A nanobody against Alcanivorax borkumensis acylphosphatase

The starting design was a 116-residue nanobody (VHH) that sat across two loops and an adjoining helix of acylphosphatase from Alcanivorax borkumensis. All structures and outcomes here were computed, and none was measured in a laboratory. Residues are numbered sequentially along each chain, without an antibody numbering scheme.

Target sequence: MTTKHVLVSGIVQGVGYRAWARQEATRRNLTGWVRNCADGRVEALLEGEADAVDDMLNAMHQGPALAQVDRILVEEGNNDDDGPRSTHFEVT

Starting binder sequence: EVQLVESGGGLVQPGRSLTLSCAASGFTFSDFSMGWYRQAPGKQRELVAAIVLGRANYADSVKGRFTISRDNAKNSIYLQMNSLRPEDTALYYCAAVSDNPFEYYWGQGTQVTVSS

Predicted structure:
Amino acid sequence: MTTKHVLVSGIVQGVGYRAWARQEATRRNLTGWVRNCADGRVEALLEGEADAVDDMLNAMHQGPALAQVDRILVEEGNNDDDGPRSTHFEVT
Amino acid sequence: EVQLVESGGGLVQPGRSLTLSCAASGFTFSDFSMGWYRQAPGKQRELVAAIVLGRANYADSVKGRFTISRDNAKNSIYLQMNSLRPEDTALYYCAAVSDNPFEYYWGQGTQVTVSS
Repeated sequence: MTTKHVLVSGIVQGVGYRAWARQEATRRNLTGWVRNCADGRVEALLEGEADAVDDMLNAMHQGPALAQVDRILVEEGNNDDDGPRSTHFEVT
Repeated sequence: EVQLVESGGGLVQPGRSLTLSCAASGFTFSDFSMGWYRQAPGKQRELVAAIVLGRANYADSVKGRFTISRDNAKNSIYLQMNSLRPEDTALYYCAAVSDNPFEYYWGQGTQVTVSS
């Protein structure tokens, strides 16, 4: 079980990135969330099996059809995560 | 019913120009980001150009040669393709995406062939 916090930069809002991320994360049995940031980035928390989290990160570099991802900053799952345990991957 | 209809493709010689059009219907046009993709035989589909939140974006391979534009009054986007090269040969698709609610649509494509 691995947790990673990511920030996605580029042309990533207005292109269906959040809904695409929910679909792809759910297909990989990941939990967590994704949201749009006010600064134009997309932020996500990915929780699940290490190989599935890594595969999801690789897919996030491509994103949905109209996205242009410039960079993904990845922080290891750390100290913060702790409201109620997630059972799904949500768009917030 | 949602439709995206591409037109303007054809056979042209290298160095020439074409303009592609995509006419949209069945959704509120101004709410969608729009763009062009292309797929050559045996290759993956790749983004060519898009207008997202009013900003035009281009693949590196077409920057300076292609221009995307949008006419909300005609519910259309266009791709002006200048200085065409054989490697631009592909089926060109129009795409439309909204974030909230999430919807996306593809057209059927229009063929562009650049050959001597």

The target loop from Ile11 to Gly16 met all three of the binder's complementarity-determining regions (CDRs), through Ser33 in CDR1, Val52, Leu53 and Asn57 in CDR2, and Val97, Asp99 and Phe102 in CDR3. The last two also reached the target helix, at Arg18 and Ala19 respectively. The other target loop, Pro64 to Gln68, lay against the binder's Val97 and its framework residues Tyr37, Leu47 and Trp106. Each mutant was made from the running best and compared with it, beginning with this design.

1. Phenylalanine in place of Gly35 was predicted to be deleterious. This CDR1 glycine had only grazed the target's Leu66, and the mutant could not be placed on the target with confidence. Glycine has no side chain, so there may have been too little room for a ring. The starting design remained the running best.

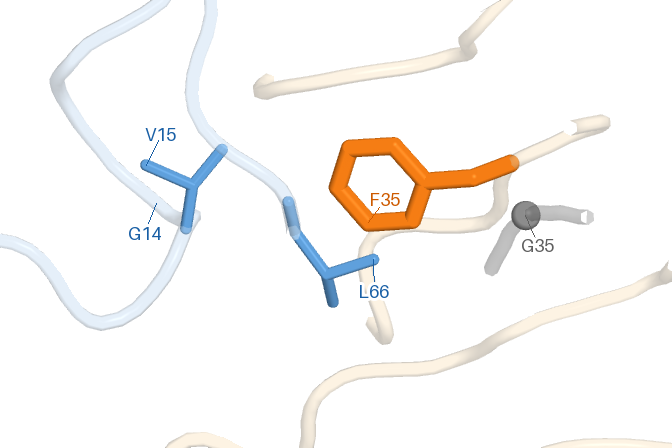
Phenylalanine (new side chain, orange) in place of Gly35 (old residue, gray), with the target's Gly14, Val15 and Leu66 in blue. Throughout, dashed lines are the polar contacts of just the one model drawn; the text counts only contacts that most of the models share.

2. With lysine in place of Arg55 and tyrosine in place of Phe102, the mutant was predicted to bind more tightly and became the running best. Neither residue at position 55 made steady contact. Tyr102 kept the ring's packing against the target's Gly16 and Ala19 and extended it to Trp20 and Pro64. The binder's Val97 took over contact with target Ala65 from Tyr37, and Asp99 lost its hydrogen bond to target Gly14. The broader aromatic contact is the likelier explanation, although neither substitution was tested alone.

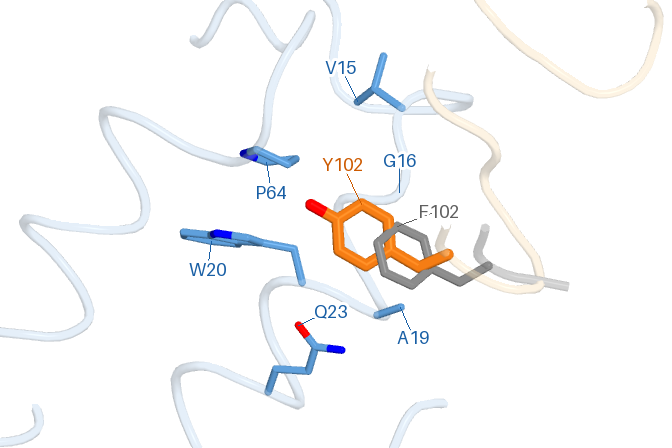
Tyrosine in place of Phe102, with the target's Gly16, Ala19, Trp20 and Pro64.

3. Aspartate in place of Asn57, together with methionine in place of Ser98, was inferior by the score and was not kept. Position 57 still rested on the target's Ile11, while position 98 gave up a faint contact with target Gly16. A charge beside a hydrophobic side chain may have been costly, but the contacts changed too little to explain the result.

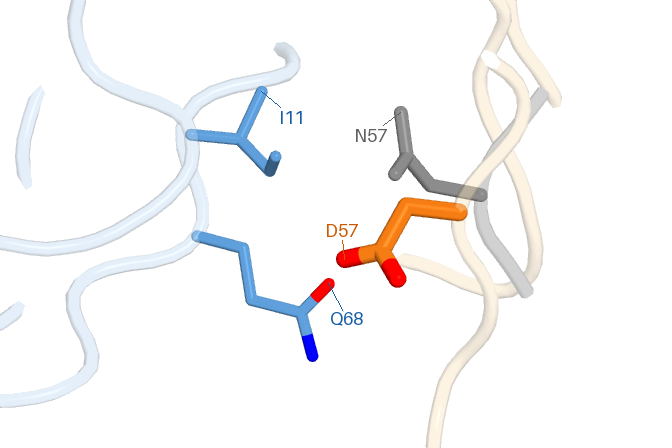
Aspartate in place of Asn57, with the target's Ile11 and Gln68.

4. Threonine in place of Val52 and tyrosine in place of Val97 made the modelled interaction much weaker, and no reliable binding arrangement emerged. Val52 had covered the target's Ile11, Gly14 and Val15, and Val97 its Val15, Ala65 and Leu66. Either added polarity at the first position or added bulk at the second could have disrupted this hydrophobic patch. Both valines stayed.

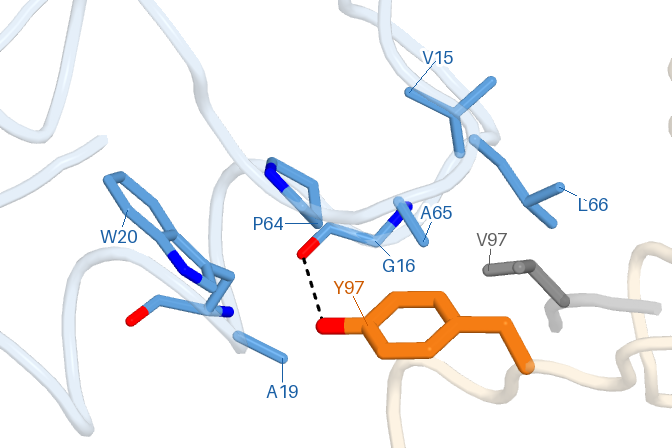
Tyrosine in place of Val97, with the target's Val15, Ala65 and Leu66.

5. The mutant with aspartate in place of Leu53 was predicted to bind more weakly. Leucine had lain against the target's Gln13 and Gly14, whereas aspartate found no lasting partner, and the binder's Tyr102 also lost its packing with target Pro64. A short, charged side chain probably covered this edge of the loop less well than leucine, which was retained.

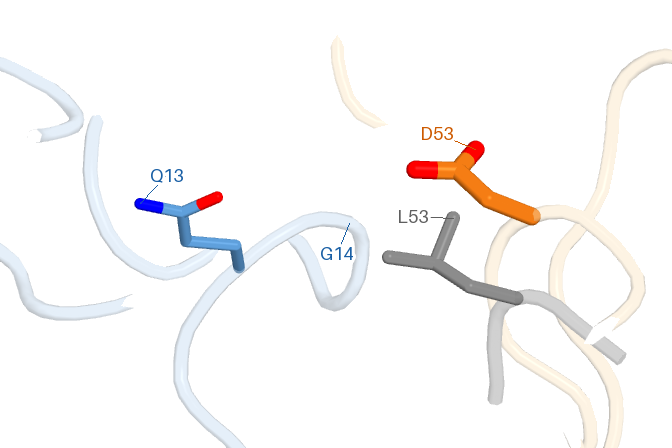
Aspartate in place of Leu53, with the target's Gln13 and Gly14.

6. Combining aspartate in place of Leu53 with alanine in place of Asp99 was predicted to be strongly deleterious, and left the binder's position uncertain. Asp99 had formed a salt bridge with the target's Arg18 and a hydrogen bond to its Gly16 backbone, and alanine's side chain can make neither. Since Asp53 alone had cost less, the further decline pointed to the loss of Asp99. The running best was unchanged.

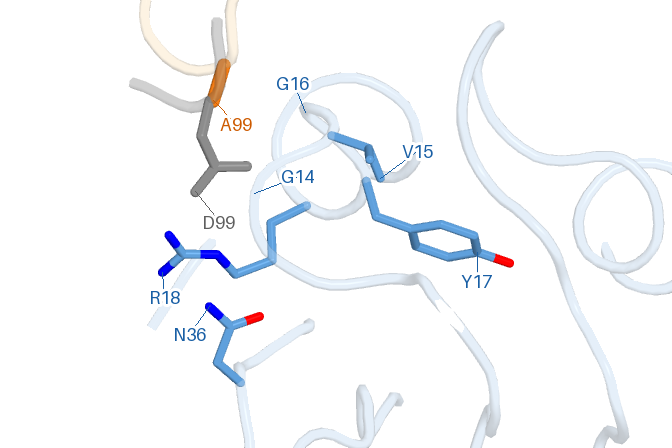
Alanine in place of Asp99, with the target's Gly14, Val15, Gly16 and Arg18.

7. With isoleucine in place of Ala95, the modelled interaction got stronger. Alanine, at the base of CDR3, had scarcely reached the target's Leu66, but isoleucine packed against it, plausibly filling a small hydrophobic gap. The binder's Tyr37 moved its packing and backbone hydrogen bond from target Leu66 to Ala65, and Asp99 gained a hydrogen bond to the backbone of target Val15. This mutant became the running best.

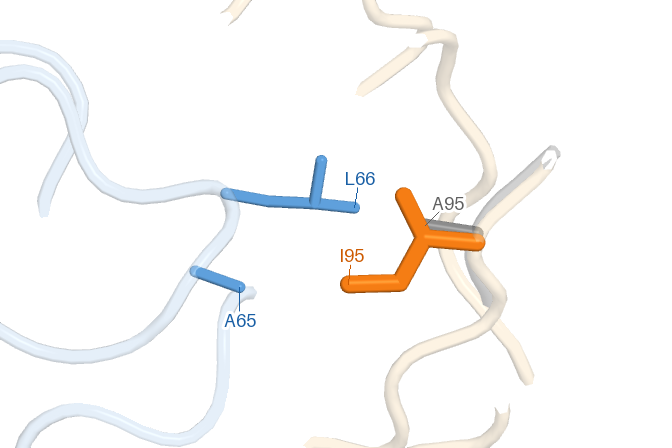
Isoleucine in place of Ala95, with the target's Ala65 and Leu66.

8. Isoleucine in place of Val52 and alanine in place of Ile95 gave a mutant that was far inferior by the score, and it was set aside. The contact changes that had come with Ile95 were reversed, while Ile52 kept valine's partners and also reached the target's Leu66. The loss was larger than the earlier gain from Ile95, suggesting that the longer side chain at position 52 was a burden despite its extra contact.

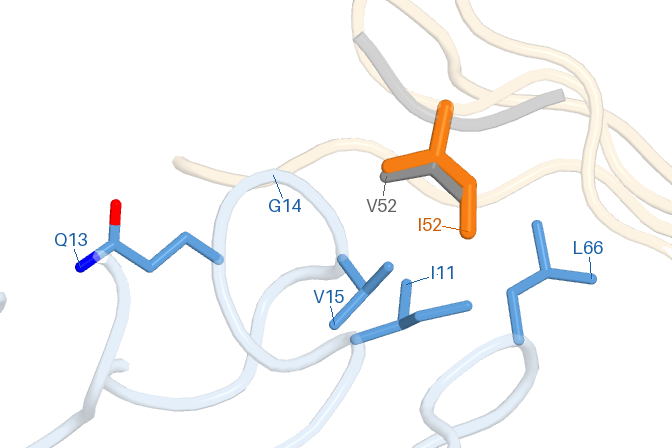
Isoleucine in place of Val52, with the target's Ile11, Gly14, Val15 and Leu66.

9. Tyrosine in place of Ile95 weakened the modelled interaction. The ring lay against both Ala65 and Leu66 of the target, but the binder's Asp99 lost its hydrogen bond to target Val15 and its packing with Gly16, and Tyr102 drew away from target Pro64. The larger residue may have gained local contact at the expense of the overall fit. Isoleucine was kept.

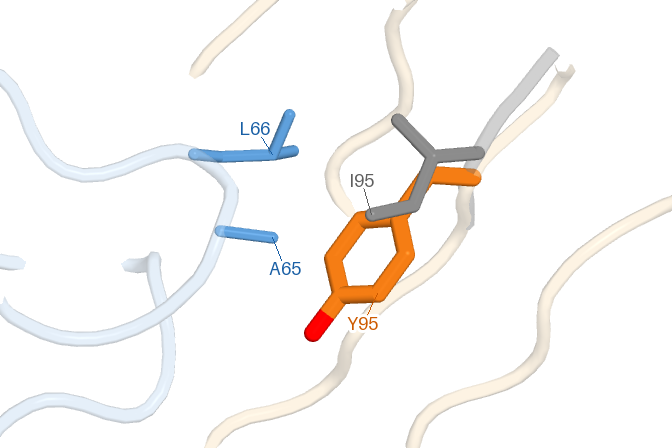
Tyrosine in place of Ile95, with the target's Ala65 and Leu66.

10. A mutant carrying phenylalanine in place of Ser33 and serine in place of Asp99 was predicted to bind far more weakly and went no further. Phe33 traded a hydrogen bond to the target's Gly14 backbone for packing against Gly14 and Val15. Ser99 only brushed the target, without the backbone hydrogen bonds or the salt bridge to its Arg18. Nonpolar contact apparently could not replace these polar links, though the cost could not be divided between the substitutions.

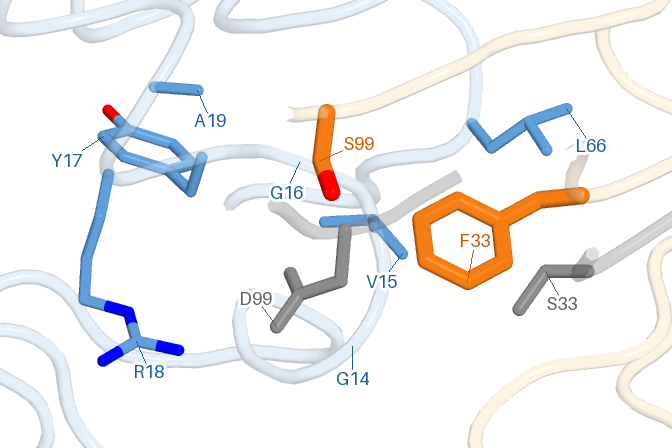
Phenylalanine in place of Ser33 and serine in place of Asp99, with the target's Gly14, Val15, Gly16 and Arg18.

11. Isoleucine in place of Val52, paired with glycine in place of Pro101, was predicted to be highly deleterious, and neither was adopted. Ile52 lost contact with the target's Ile11, and the binder's Asp99 lost its hydrogen bonds to the backbone of target Val15 and Gly16. Position 101 remained peripheral. Glycine may have loosened CDR3, or isoleucine may have shifted the binder against the loop.

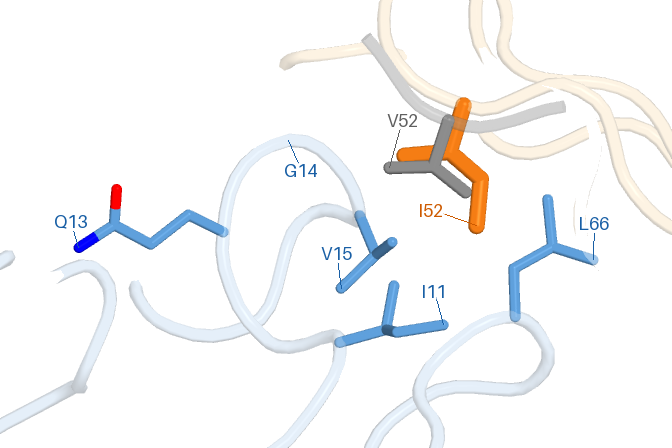
Isoleucine in place of Val52, with the target's Ile11, Gln13, Gly14 and Val15.

12. With alanine in place of Pro101 and lysine in place of Tyr104, the mutant was superior by the score and became the running best. Ala101 lightly touched the target's Ala19, as proline had, and also its Gln23. Lys104 just reached target Ala65, where tyrosine had made no steady contact, and the binder's Asp99 lost its packing with target Gly16. These small changes did not account for the gain, and neither substitution could be given the credit.

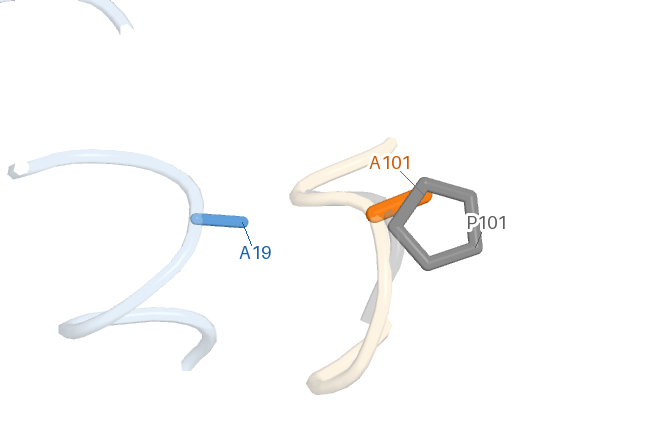
Alanine in place of Pro101, with the target's Ala19.

13. Serine in place of Tyr102 made the modelled interaction far weaker. Tyrosine had spanned the target's Gly16, Ala19, Trp20 and Pro64, and in the running best it also hydrogen-bonded to the backbone of target Ala65. Serine instead formed hydrogen bonds with the target's Gln23 and the backbone of Ala19 and Trp20. These seemingly could not compensate for a ring that bridged the helix and both loops, so tyrosine stayed.

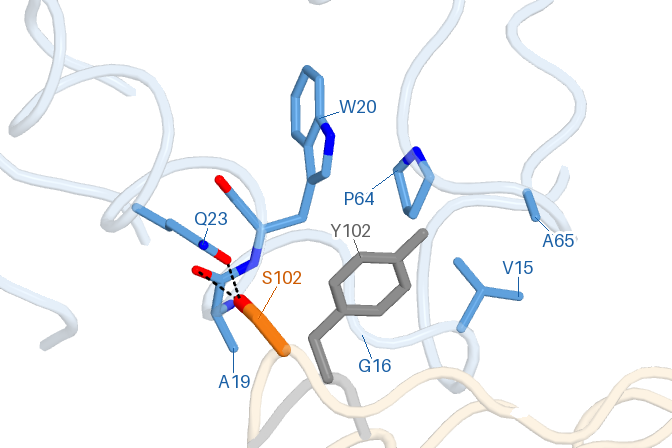
Serine in place of Tyr102, with the target's Ala19, Trp20, Gln23, Pro64 and Ala65.

14. Alanine in place of Ile95 and glutamate in place of Asp99 left the mutant far inferior by the score, and it was dropped. Ile95 had only light contact with the target's Ala65 and Leu66 in the running best, and alanine just grazed Leu66. Glu99 reproduced aspartate's contacts, but the binder's Tyr102 lost its packing with target Gly16 and its hydrogen bond to Ala65. The longer acid may have displaced CDR3, although removing Ile95 probably contributed as well.

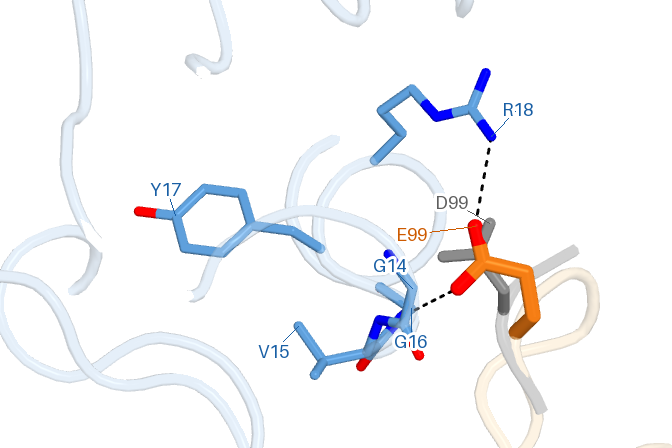
Glutamate in place of Asp99, with the target's Gly14, Val15, Gly16 and Arg18.

15. Lysine in place of Ser33 and aspartate in place of Val52 were together predicted to be severely deleterious, with no dependable model of the complex. Ser33 had hydrogen-bonded to the target's Gly14, and Val52 had covered its Ile11, Gly14 and Val15. Both substitutions put a charge where it would probably be partly shielded from water, and either could have been responsible. The running best stood.

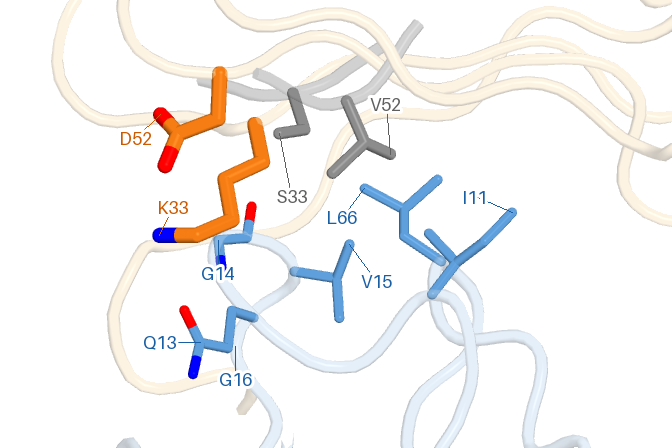
Lysine in place of Ser33 and aspartate in place of Val52, with the target's Ile11, Gly14 and Val15.

16. Given tryptophan in place of Val52 and isoleucine in place of Lys104, the nanobody was predicted to bind much more weakly, and its placement became unreliable. Lys104 had only skimmed the target's Ala65, whereas Val52 sat closely against its Ile11, Gly14 and Val15. Crowding by tryptophan was therefore the more plausible cause, though it was not isolated. Neither substitution was carried forward.

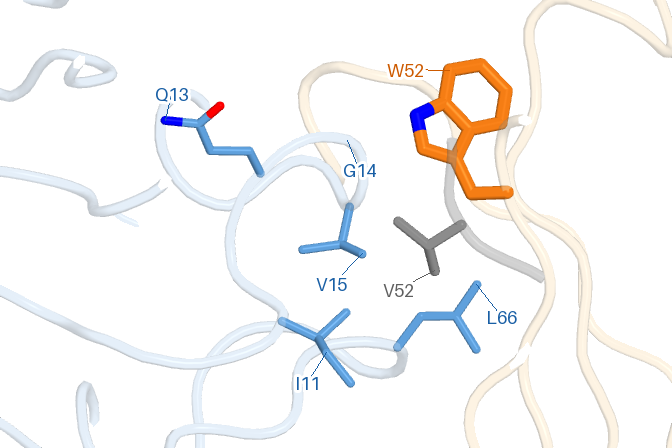
Tryptophan in place of Val52, overlaid on the earlier design's pose, with the target's Ile11, Gly14, Val15 and Leu66.

17. With aspartate in place of Ser33, the modelled interaction got much weaker, and no well-defined complex was predicted. Serine's hydroxyl can donate a hydrogen bond to the target's Gly14 backbone, which a charged aspartate side chain cannot. The substitution would also have brought another negative charge to the loop already held by the binder's Asp99, a possible further penalty. Serine was retained.

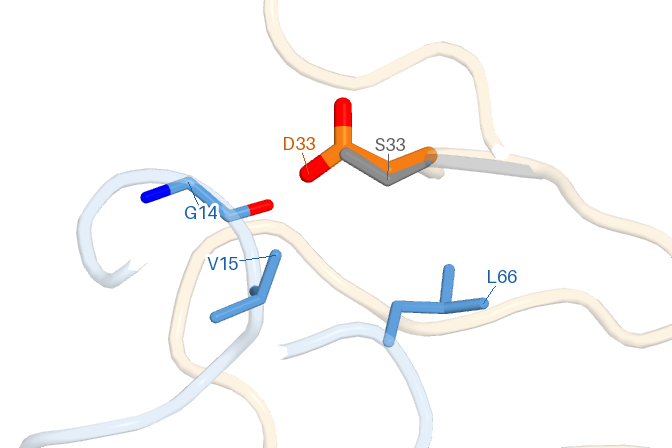
Aspartate in place of Ser33, overlaid on the earlier design's pose, with the target's Gly14, Val15 and Leu66.

The best design overall was mutant 12, which differed from the start by Lys55, Ile95, Ala101, Tyr102 and Lys104. It was predicted to bind far more tightly than the starting design, and its interface was modelled with confidence.

Final binder sequence: EVQLVESGGGLVQPGRSLTLSCAASGFTFSDFSMGWYRQAPGKQRELVAAIVLGKANYADSVKGRFTISRDNAKNSIYLQMNSLRPEDTALYYCIAVSDNAYEKYWGQGTQVTVSS

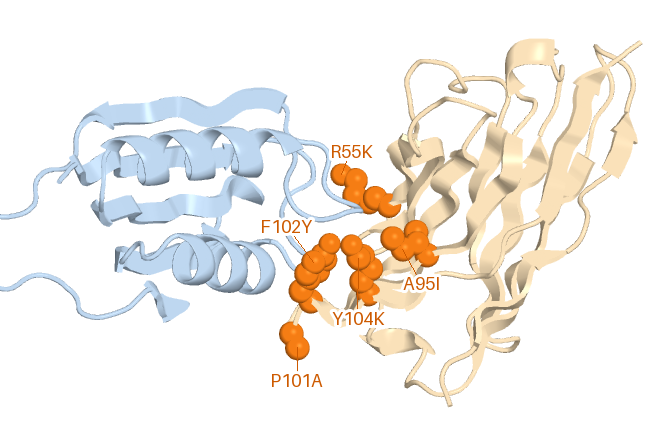
The whole final complex, with the target in pale blue, the binder in pale orange and the side chains that differ from the start as orange spheres.

The predictions favored a binder that held the backbone of the target's Gly14 to Gly16 with short polar side chains. Ser33 supplied a hydroxyl, and Asp99 an acid that also paired with target Arg18. Around them, the preferred binder residues were aliphatic: valine at positions 52 and 97 against target Val15, leucine at 53 beside target Gln13, and isoleucine at 95 near target Leu66, where alanine appeared too small and tyrosine too large. At position 102 they favored an aromatic ring, with tyrosine reaching across to the target's Trp20 and Pro64. The binder's Lys55, Ala101 and Lys104 made little or no contact, and their individual value remained unresolved.

The predictions weighed most clearly against an acid at binder position 33 or 53, a ring at 35 or 95, and the loss of either the acid at 99 or the ring at 102. Every mutant that replaced Val52 also scored far lower, although each carried a second substitution. Extra contacts alone were a poor guide, and the favored designs added packing while keeping the hydrogen bonds of Ser33 and Asp99 to the target's glycine-rich loop largely intact.